The starting design is a 64-residue minibinder that rests its second and third helices against a CBS domain-containing protein from Corynebacterium.

Starting binder: DFFAELADGEEDFERALRIFERYLKDYGAGDKRVFELKDKIWRSTKSSKRRKALIMLIYDNSDQ

Target: MTQTQNTIANFFKPKSSISPYSLLPDTVSMHMTDSYIALPEDITVGEALSTYAAEFAGLDDDTCVFLVDDEGYLTSDITLKELREYADRDAYMNTVGAPVKVFVKPEDPAAIRARQLIDGPLSELPVVRSGKLVGVLTDHISERILGRTKAAKKSKKSKGFFSPITAFFGAANN

Predicted complex (target, then binder):
Amino acid sequence: MTQTQNTIANFFKPKSSISPYSLLPDTVSMHMTDSYIALPEDITVGEALSTYAAEFAGLDDDTCVFLVDDEGYLTSDITLKELREYADRDAYMNTVGAPVKVFVKPEDPAAIRARQLIDGPLSELPVVRSGKLVGVLTDHISERILGRTKAAKKSKKSKGFFSPITAFFGAANN
Amino acid sequence: DFFAELADGEEDFERALRIFERYLKDYGAGDKRVFELKDKIWRSTKSSKRRKALIMLIYDNSDQ
């Protein structure tokens, strides 16, 4: 799926023994997912759409497509909708993406960053360590961090129907 | 207008980066003024090298 190894899941598991750190800060790294899309910035739109078609299948239009340089630094992003609608398929991805707007660090307080995502215009917040993408926070994850309280419907970047989170927490808990 | 100066070549771009670094240090990466200046510097060039230099300045100043 992504450029990262999908072994991060073990990193999120609760500690089975007493750890002072497991009793202290609830950090972004405890919740972030490695299920994100990161592509080389030096390919064309057409190459991105054809090469990564399987990775894009079934993803929401507001999914972030992150762009990385040849050293792995996160430089820019574009939504999947914008990418699919981009007319000039010969344009290079590094010309069509927007500069990385915001990012968060793995050690940041989870609730603060979850609220930042929910209240802001982006569908995902990139989690970056030393310039490298290591995970993302999504709306779904952020609502779980905030204690499964009813998330207010975001007036600007919420999904096009009611937040599925307030209606679907019960379903997802099955 | 210093944004017009950003279009004028390598000395002007390097000056824009120095101004941007001062903004990062003075206001922090989350400040709206920092974000707006970043966007303007990014849009002033299509050079991957220059865009990379801008992004690296952000990362270098955020690892403190």

Binder helix 2 lies along the target loop running from A98 to K101. Helix 3 covers target Y73, T75 and F103 and reaches the acidic pair D69 and E71. All structures and outcomes here are computed predictions, plausible but untested by experiment. Each mutant is made from the baseline, the best design so far.

Q: Binder S48 hydrogen-bonds to target N94, and M56 rests on target Y73. What do S48->A and M56->L do?

A: Predicted binding is about the same, so the baseline stays. A48 loses the hydrogen bond, L56 still meets Y73, and a shift in pose brings binder K46 against target T95. That bond may be dispensable, or its loss offset.

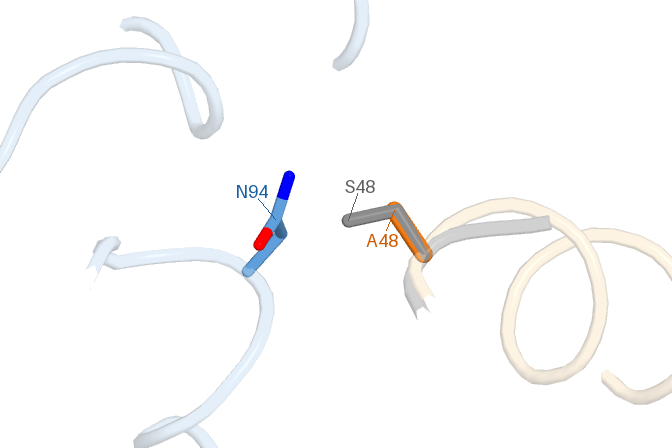
S48->A near target N94, with the old binder laid onto the new pose: old side chain gray, new one orange, target residues blue. These views use one predicted model apiece and draw its polar contacts as dashes; the discussion ignores those that don't recur across predictions.

Q: Binder K52 forms salt bridges with target D69 and E71 and leans on Y73. What about K52->Y?

A: The modelled interface deteriorates sharply, leaving no reliable pose. A neutral ring probably cannot replace a positive charge beside two carboxylates.

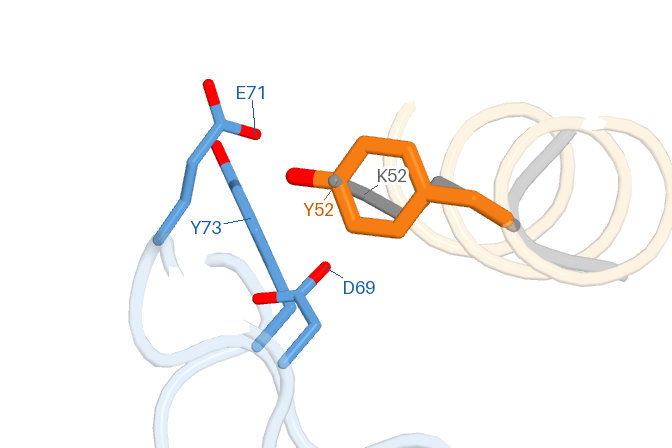
K52->Y laid onto the earlier pose, with target D69, E71 and Y73.

Q: Binder F35 lies against target K101, and I55 against target T75. How do F35->Y and I55->R fare?

A: They are predicted to weaken binding greatly, and the binder finds no clear placement. Burying arginine's charge is a plausible cause, though the mutations are not tested separately.

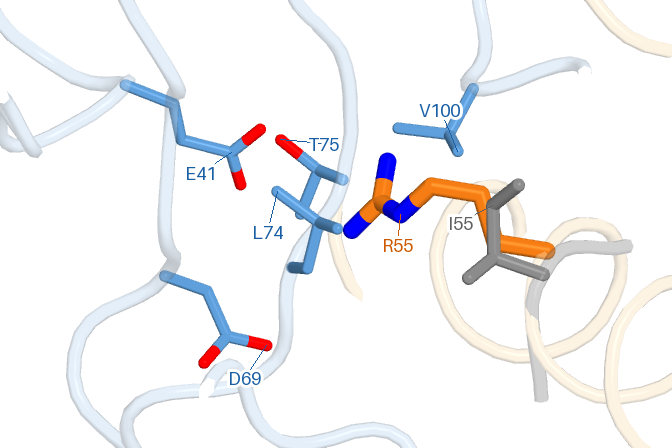
I55->R among target E41, D69, L74, T75 and V100.

Q: Binder R43 has no lasting target contact, while S48 bonds to target N94. What follows from R43->F and S48->K?

A: The modelled interface improves, and this mutant becomes the baseline. The pose shifts, F43 settles on target P99, and K48 only grazes target D42 and N94. Aromatic rings stack well on proline, which may explain the gain, but either mutation could contribute.

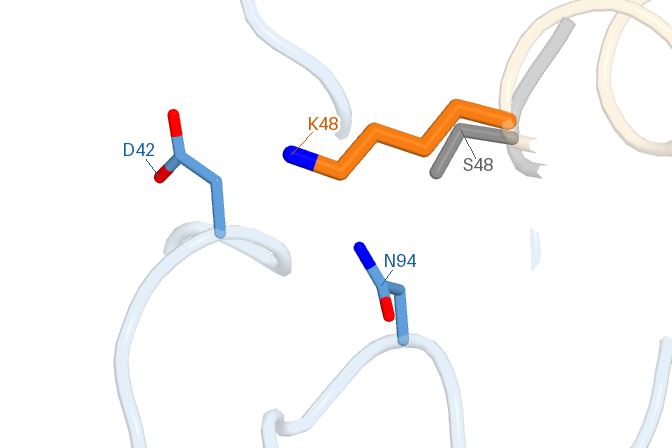
S48->K beside target D42 and N94.

Q: Binder D39 just brushes target P99, and D63, in a loop, has no regular partner. Do D39->E and D63->S matter?

A: Predicted binding hardly moves, and neither is kept. The longer E39 lies against P99 and S63 skims target K105, apparently adding little.

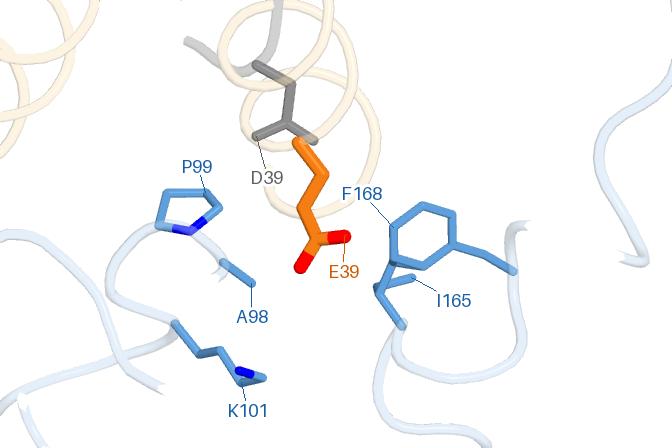
D39->E with target A98, P99 and K101.

Q: Binder K52 pairs with target D69 and E71, while D63 lacks a partner. What happens with K52->R and D63->S?

A: A large loss of binding is predicted, with no dependable pose. S63 is tolerated in the previous mutant, so suspicion falls on arginine. It keeps the charge, but its broad, flat tip may not fit where lysine's does.

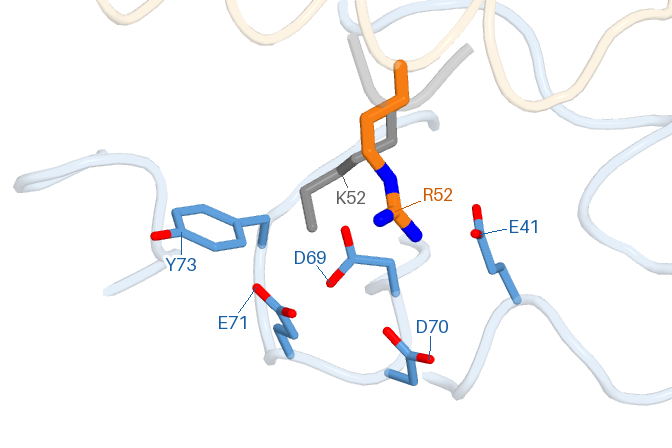
K52->R near target D69, E71 and Y73.

Q: Binder I55 touches target T75, and D63 touches nothing consistently. How about I55->S and D63->N?

A: The modelled interface deteriorates badly, and the docking becomes uncertain. Small, polar serine probably leaves a gap where isoleucine supplies nonpolar bulk, although N63 cannot be cleared.

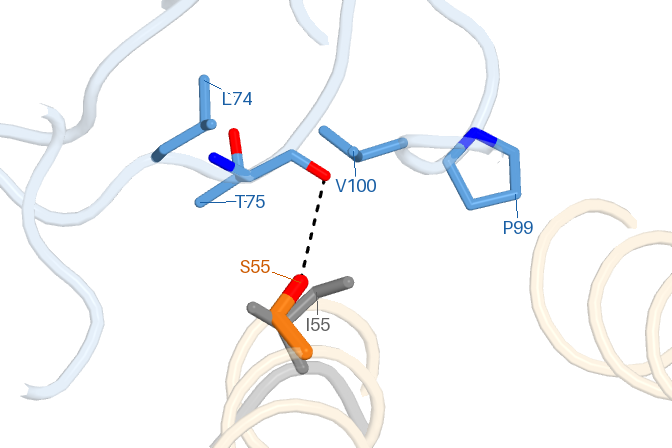
I55->S with target L74, T75, P99 and V100.

Q: Binder M56 sits in helix 3 against target Y73. What does M56->P do?

A: It is predicted to weaken binding severely, and no convincing complex forms. Leucine is tolerated here, so the likely trouble is proline distorting the helix, since it lacks a backbone amide hydrogen.

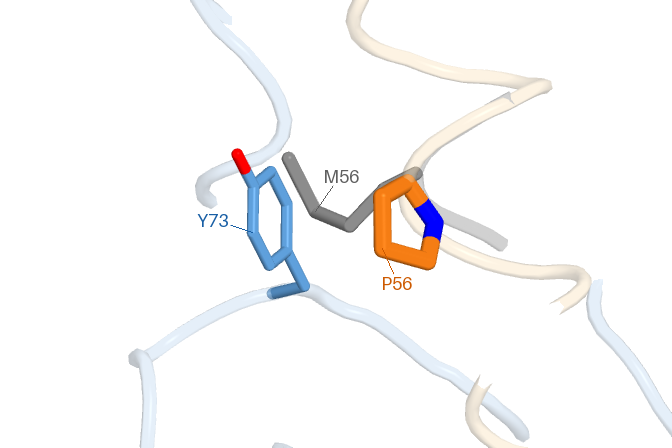
M56->P beside target Y73.

Q: Binder K52 bridges to target D69 and E71, and I55 meets target T75. What comes of K52->L with I55->N?

A: Predicted binding falls steeply, with no trustworthy pose. The pair removes a charge from an acidic site and makes a packing residue polar; either could be responsible.

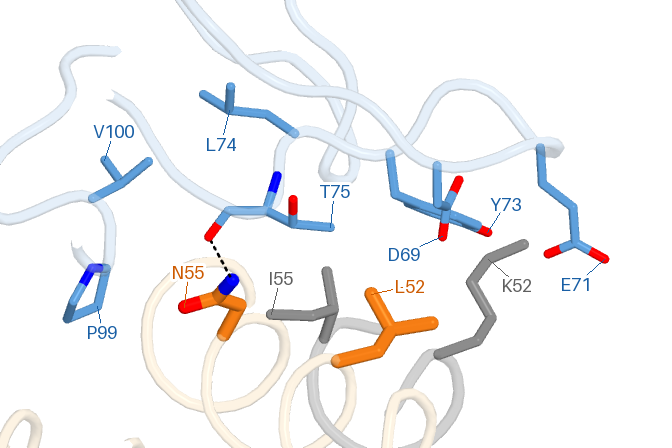
K52->L and I55->N with target D69, E71, Y73 and T75.

Q: And K52->V alone, at the position facing target D69, E71 and Y73?

A: The modelled interface deteriorates drastically, leaving the placement unresolved. Valine is short and uncharged. Taken with the other replacements, this suggests the site needs both lysine's charge and its slender reach.

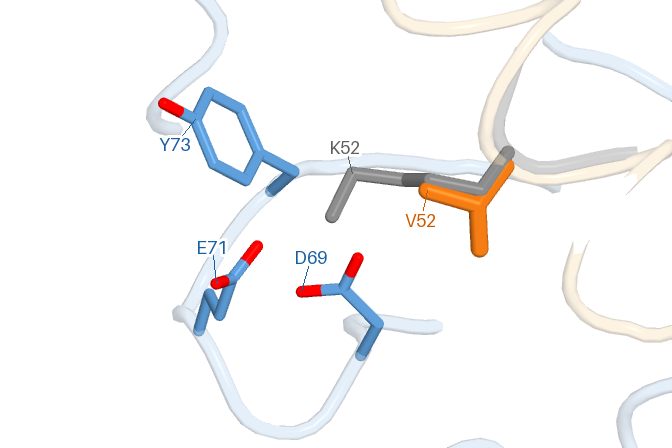
K52->V laid onto the earlier pose, with target D69, E71 and Y73.

Q: Binder K38 lies on target P99 and hydrogen-bonds to the backbone of V100 and K101. What is the effect of K38->L?

A: It is predicted to strengthen binding and joins the baseline. L38 gives up the hydrogen bonds but stays on P99, and binder I55 gains contact with target V100. Leucine is easier to bury than lysine, which may outweigh the lost bonds.

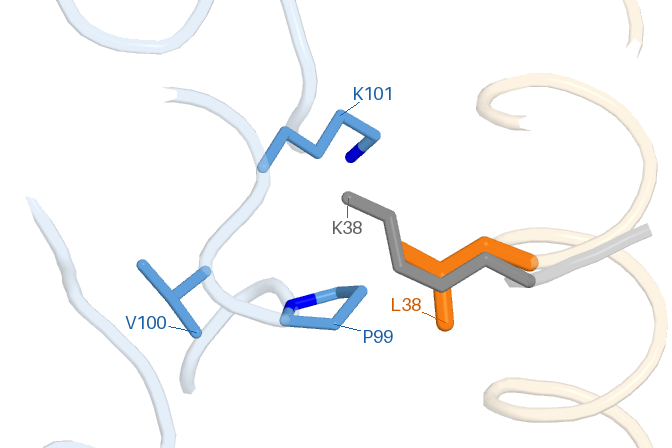
K38->L with target P99, V100 and K101.

Q: Binder Q64 ends the chain and has no stable target contact. Does Q64->N change anything?

A: The modelled interface is essentially unchanged, and the baseline stands. N64 finds no partner either, presumably being too far away.

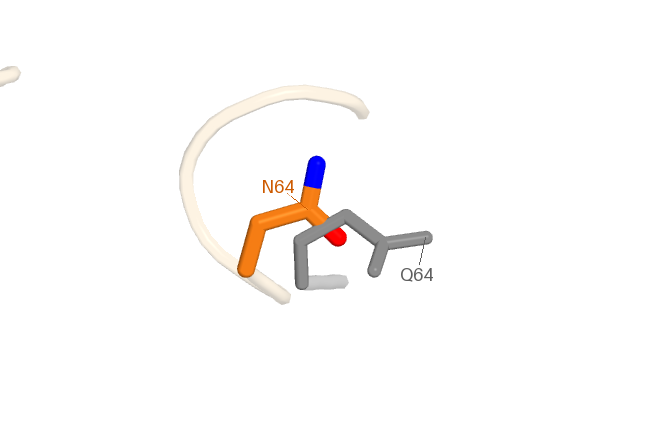
Q64->N, with no target residue near enough to draw.

Q: Binder L38 rests on target P99, and R51 hydrogen-bonds to the backbone of target N94. Where do L38->M and R51->L lead?

A: Together they are predicted to weaken binding and are dropped. M38 touches target P99 and K101, L51 only brushes N94, and binder I55 loses target V100. Looser packing or the missing charge at position 51 could be to blame.

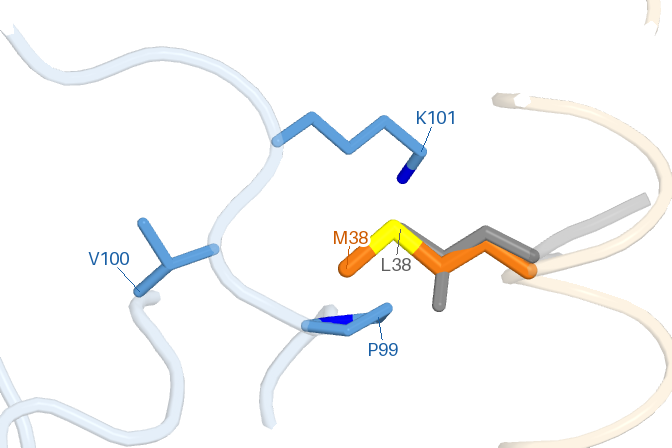
L38->M with target P99, V100 and K101.

Q: Binder L38 contacts target P99, while Y59 bonds to the backbone of target L74 and nestles among F103, V128 and G131. What about L38->Q and Y59->F?

A: Modelled binding is far weaker, with no settled pose. Phenylalanine lacks the hydroxyl that probably anchors Y59, but glutamine also makes position 38 polar, so the cause is ambiguous.

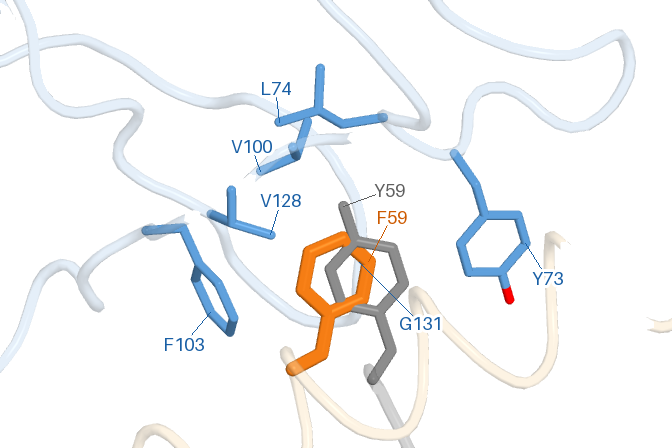
Y59->F with target L74, F103, V128 and G131.

Q: Binder F35 and L38 meet target K101 and P99, respectively. How do F35->P and L38->W turn out?

A: The modelled interface deteriorates so far that no clear pose remains. Proline may disturb helix 2, and tryptophan may crowd the target loop.

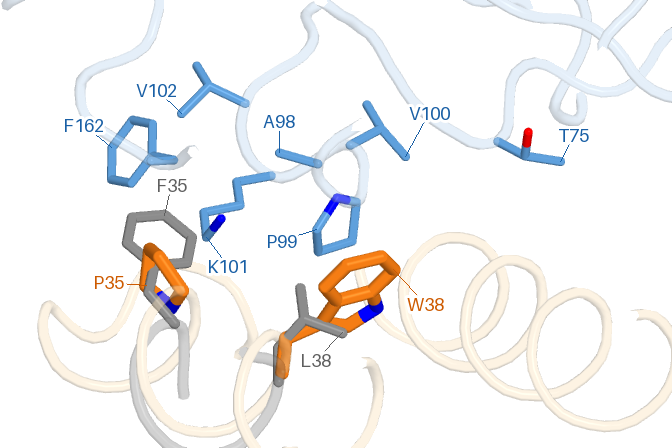
F35->P and L38->W laid onto the earlier pose, with target P99, V100, K101 and V102.

Q: Binder F35 presses against target K101. What does F35->M do alone?

A: Predicted binding holds level, and F35 stays. Methionine makes the same contact, suggesting that a nonpolar side chain can serve here without a ring.

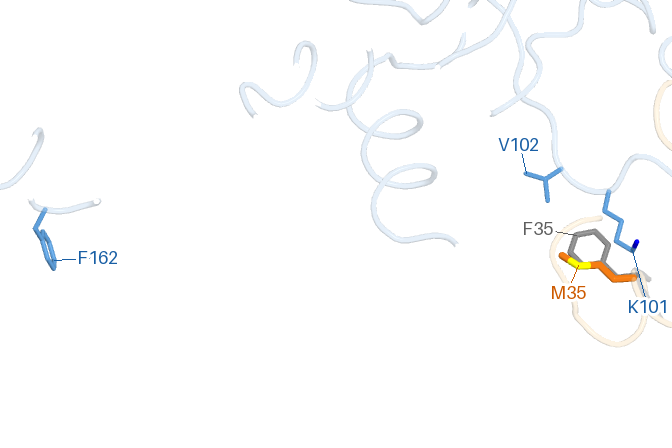
F35->M near target K101, V102 and F162.

Q: Binder K48 makes only glancing contact with target E41, D42 and N94. What about K48->R?

A: The modelled interface is no better or worse, so K48 remains. Arginine lies more fully against N94, but this position seems to contribute little.

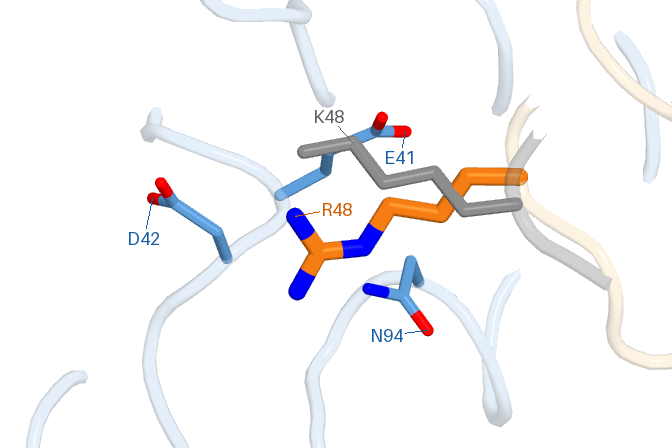
K48->R with target E41, D42 and N94.

Q: Binder R51 bonds to the backbone of target N94, and I58 sits on target F103. What do R51->K and I58->V do?

A: They are predicted to strengthen binding, and both are kept. K51 merely grazes N94, V58 stays on F103, binder F43 gains target A98, and binder I55 loses target V100. These contacts do not clearly explain the gain, and neither mutation can take sole credit.

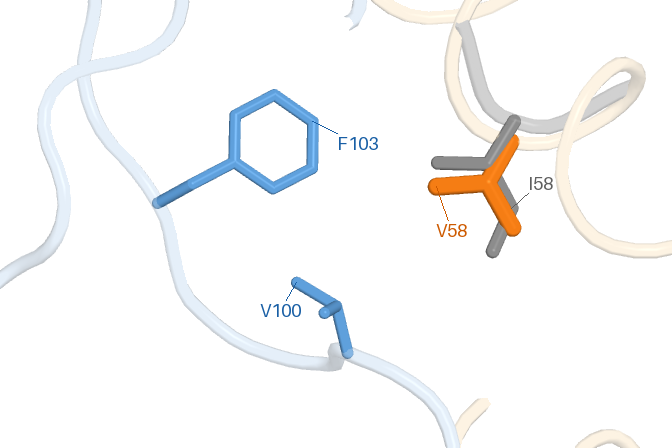
I58->V beside target V100 and F103.

This last mutant is the best design overall. It carries K38->L, R43->F, S48->K, R51->K and I58->V, and its confidently modelled interface is far better than the starting one.

Final binder: DFFAELADGEEDFERALRIFERYLKDYGAGDKRVFELLDKIWFSTKSKKRKKALIMLVYDNSDQ

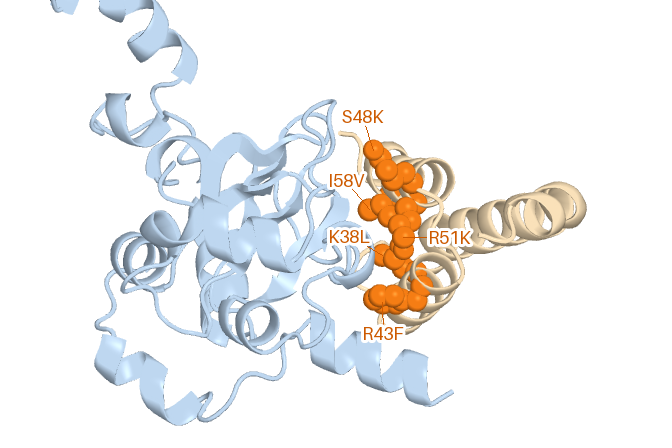
The final complex, with the target pale blue, the binder pale orange and the mutated side chains as orange spheres.

The predictions favor a binder whose helix 2 surrounds target P99 with nonpolar side chains: L38, W42 and F43, though W42 is never varied. Beside them, phenylalanine or methionine at position 35 covers target K101, which also forms a salt bridge with binder D39.

On helix 3, they favor lysine specifically at 52 for target D69 and E71, and nonpolar residues at 55, 56 and 58 for target T75, Y73 and F103. Tyrosine at 59 supplies both a ring for packing and a hydroxyl for the backbone of target L74. Binder positions 48 and 64 look permissive. The changes to avoid appear to be replacing K52, putting polar or charged residues at 55, and introducing proline into either contact helix.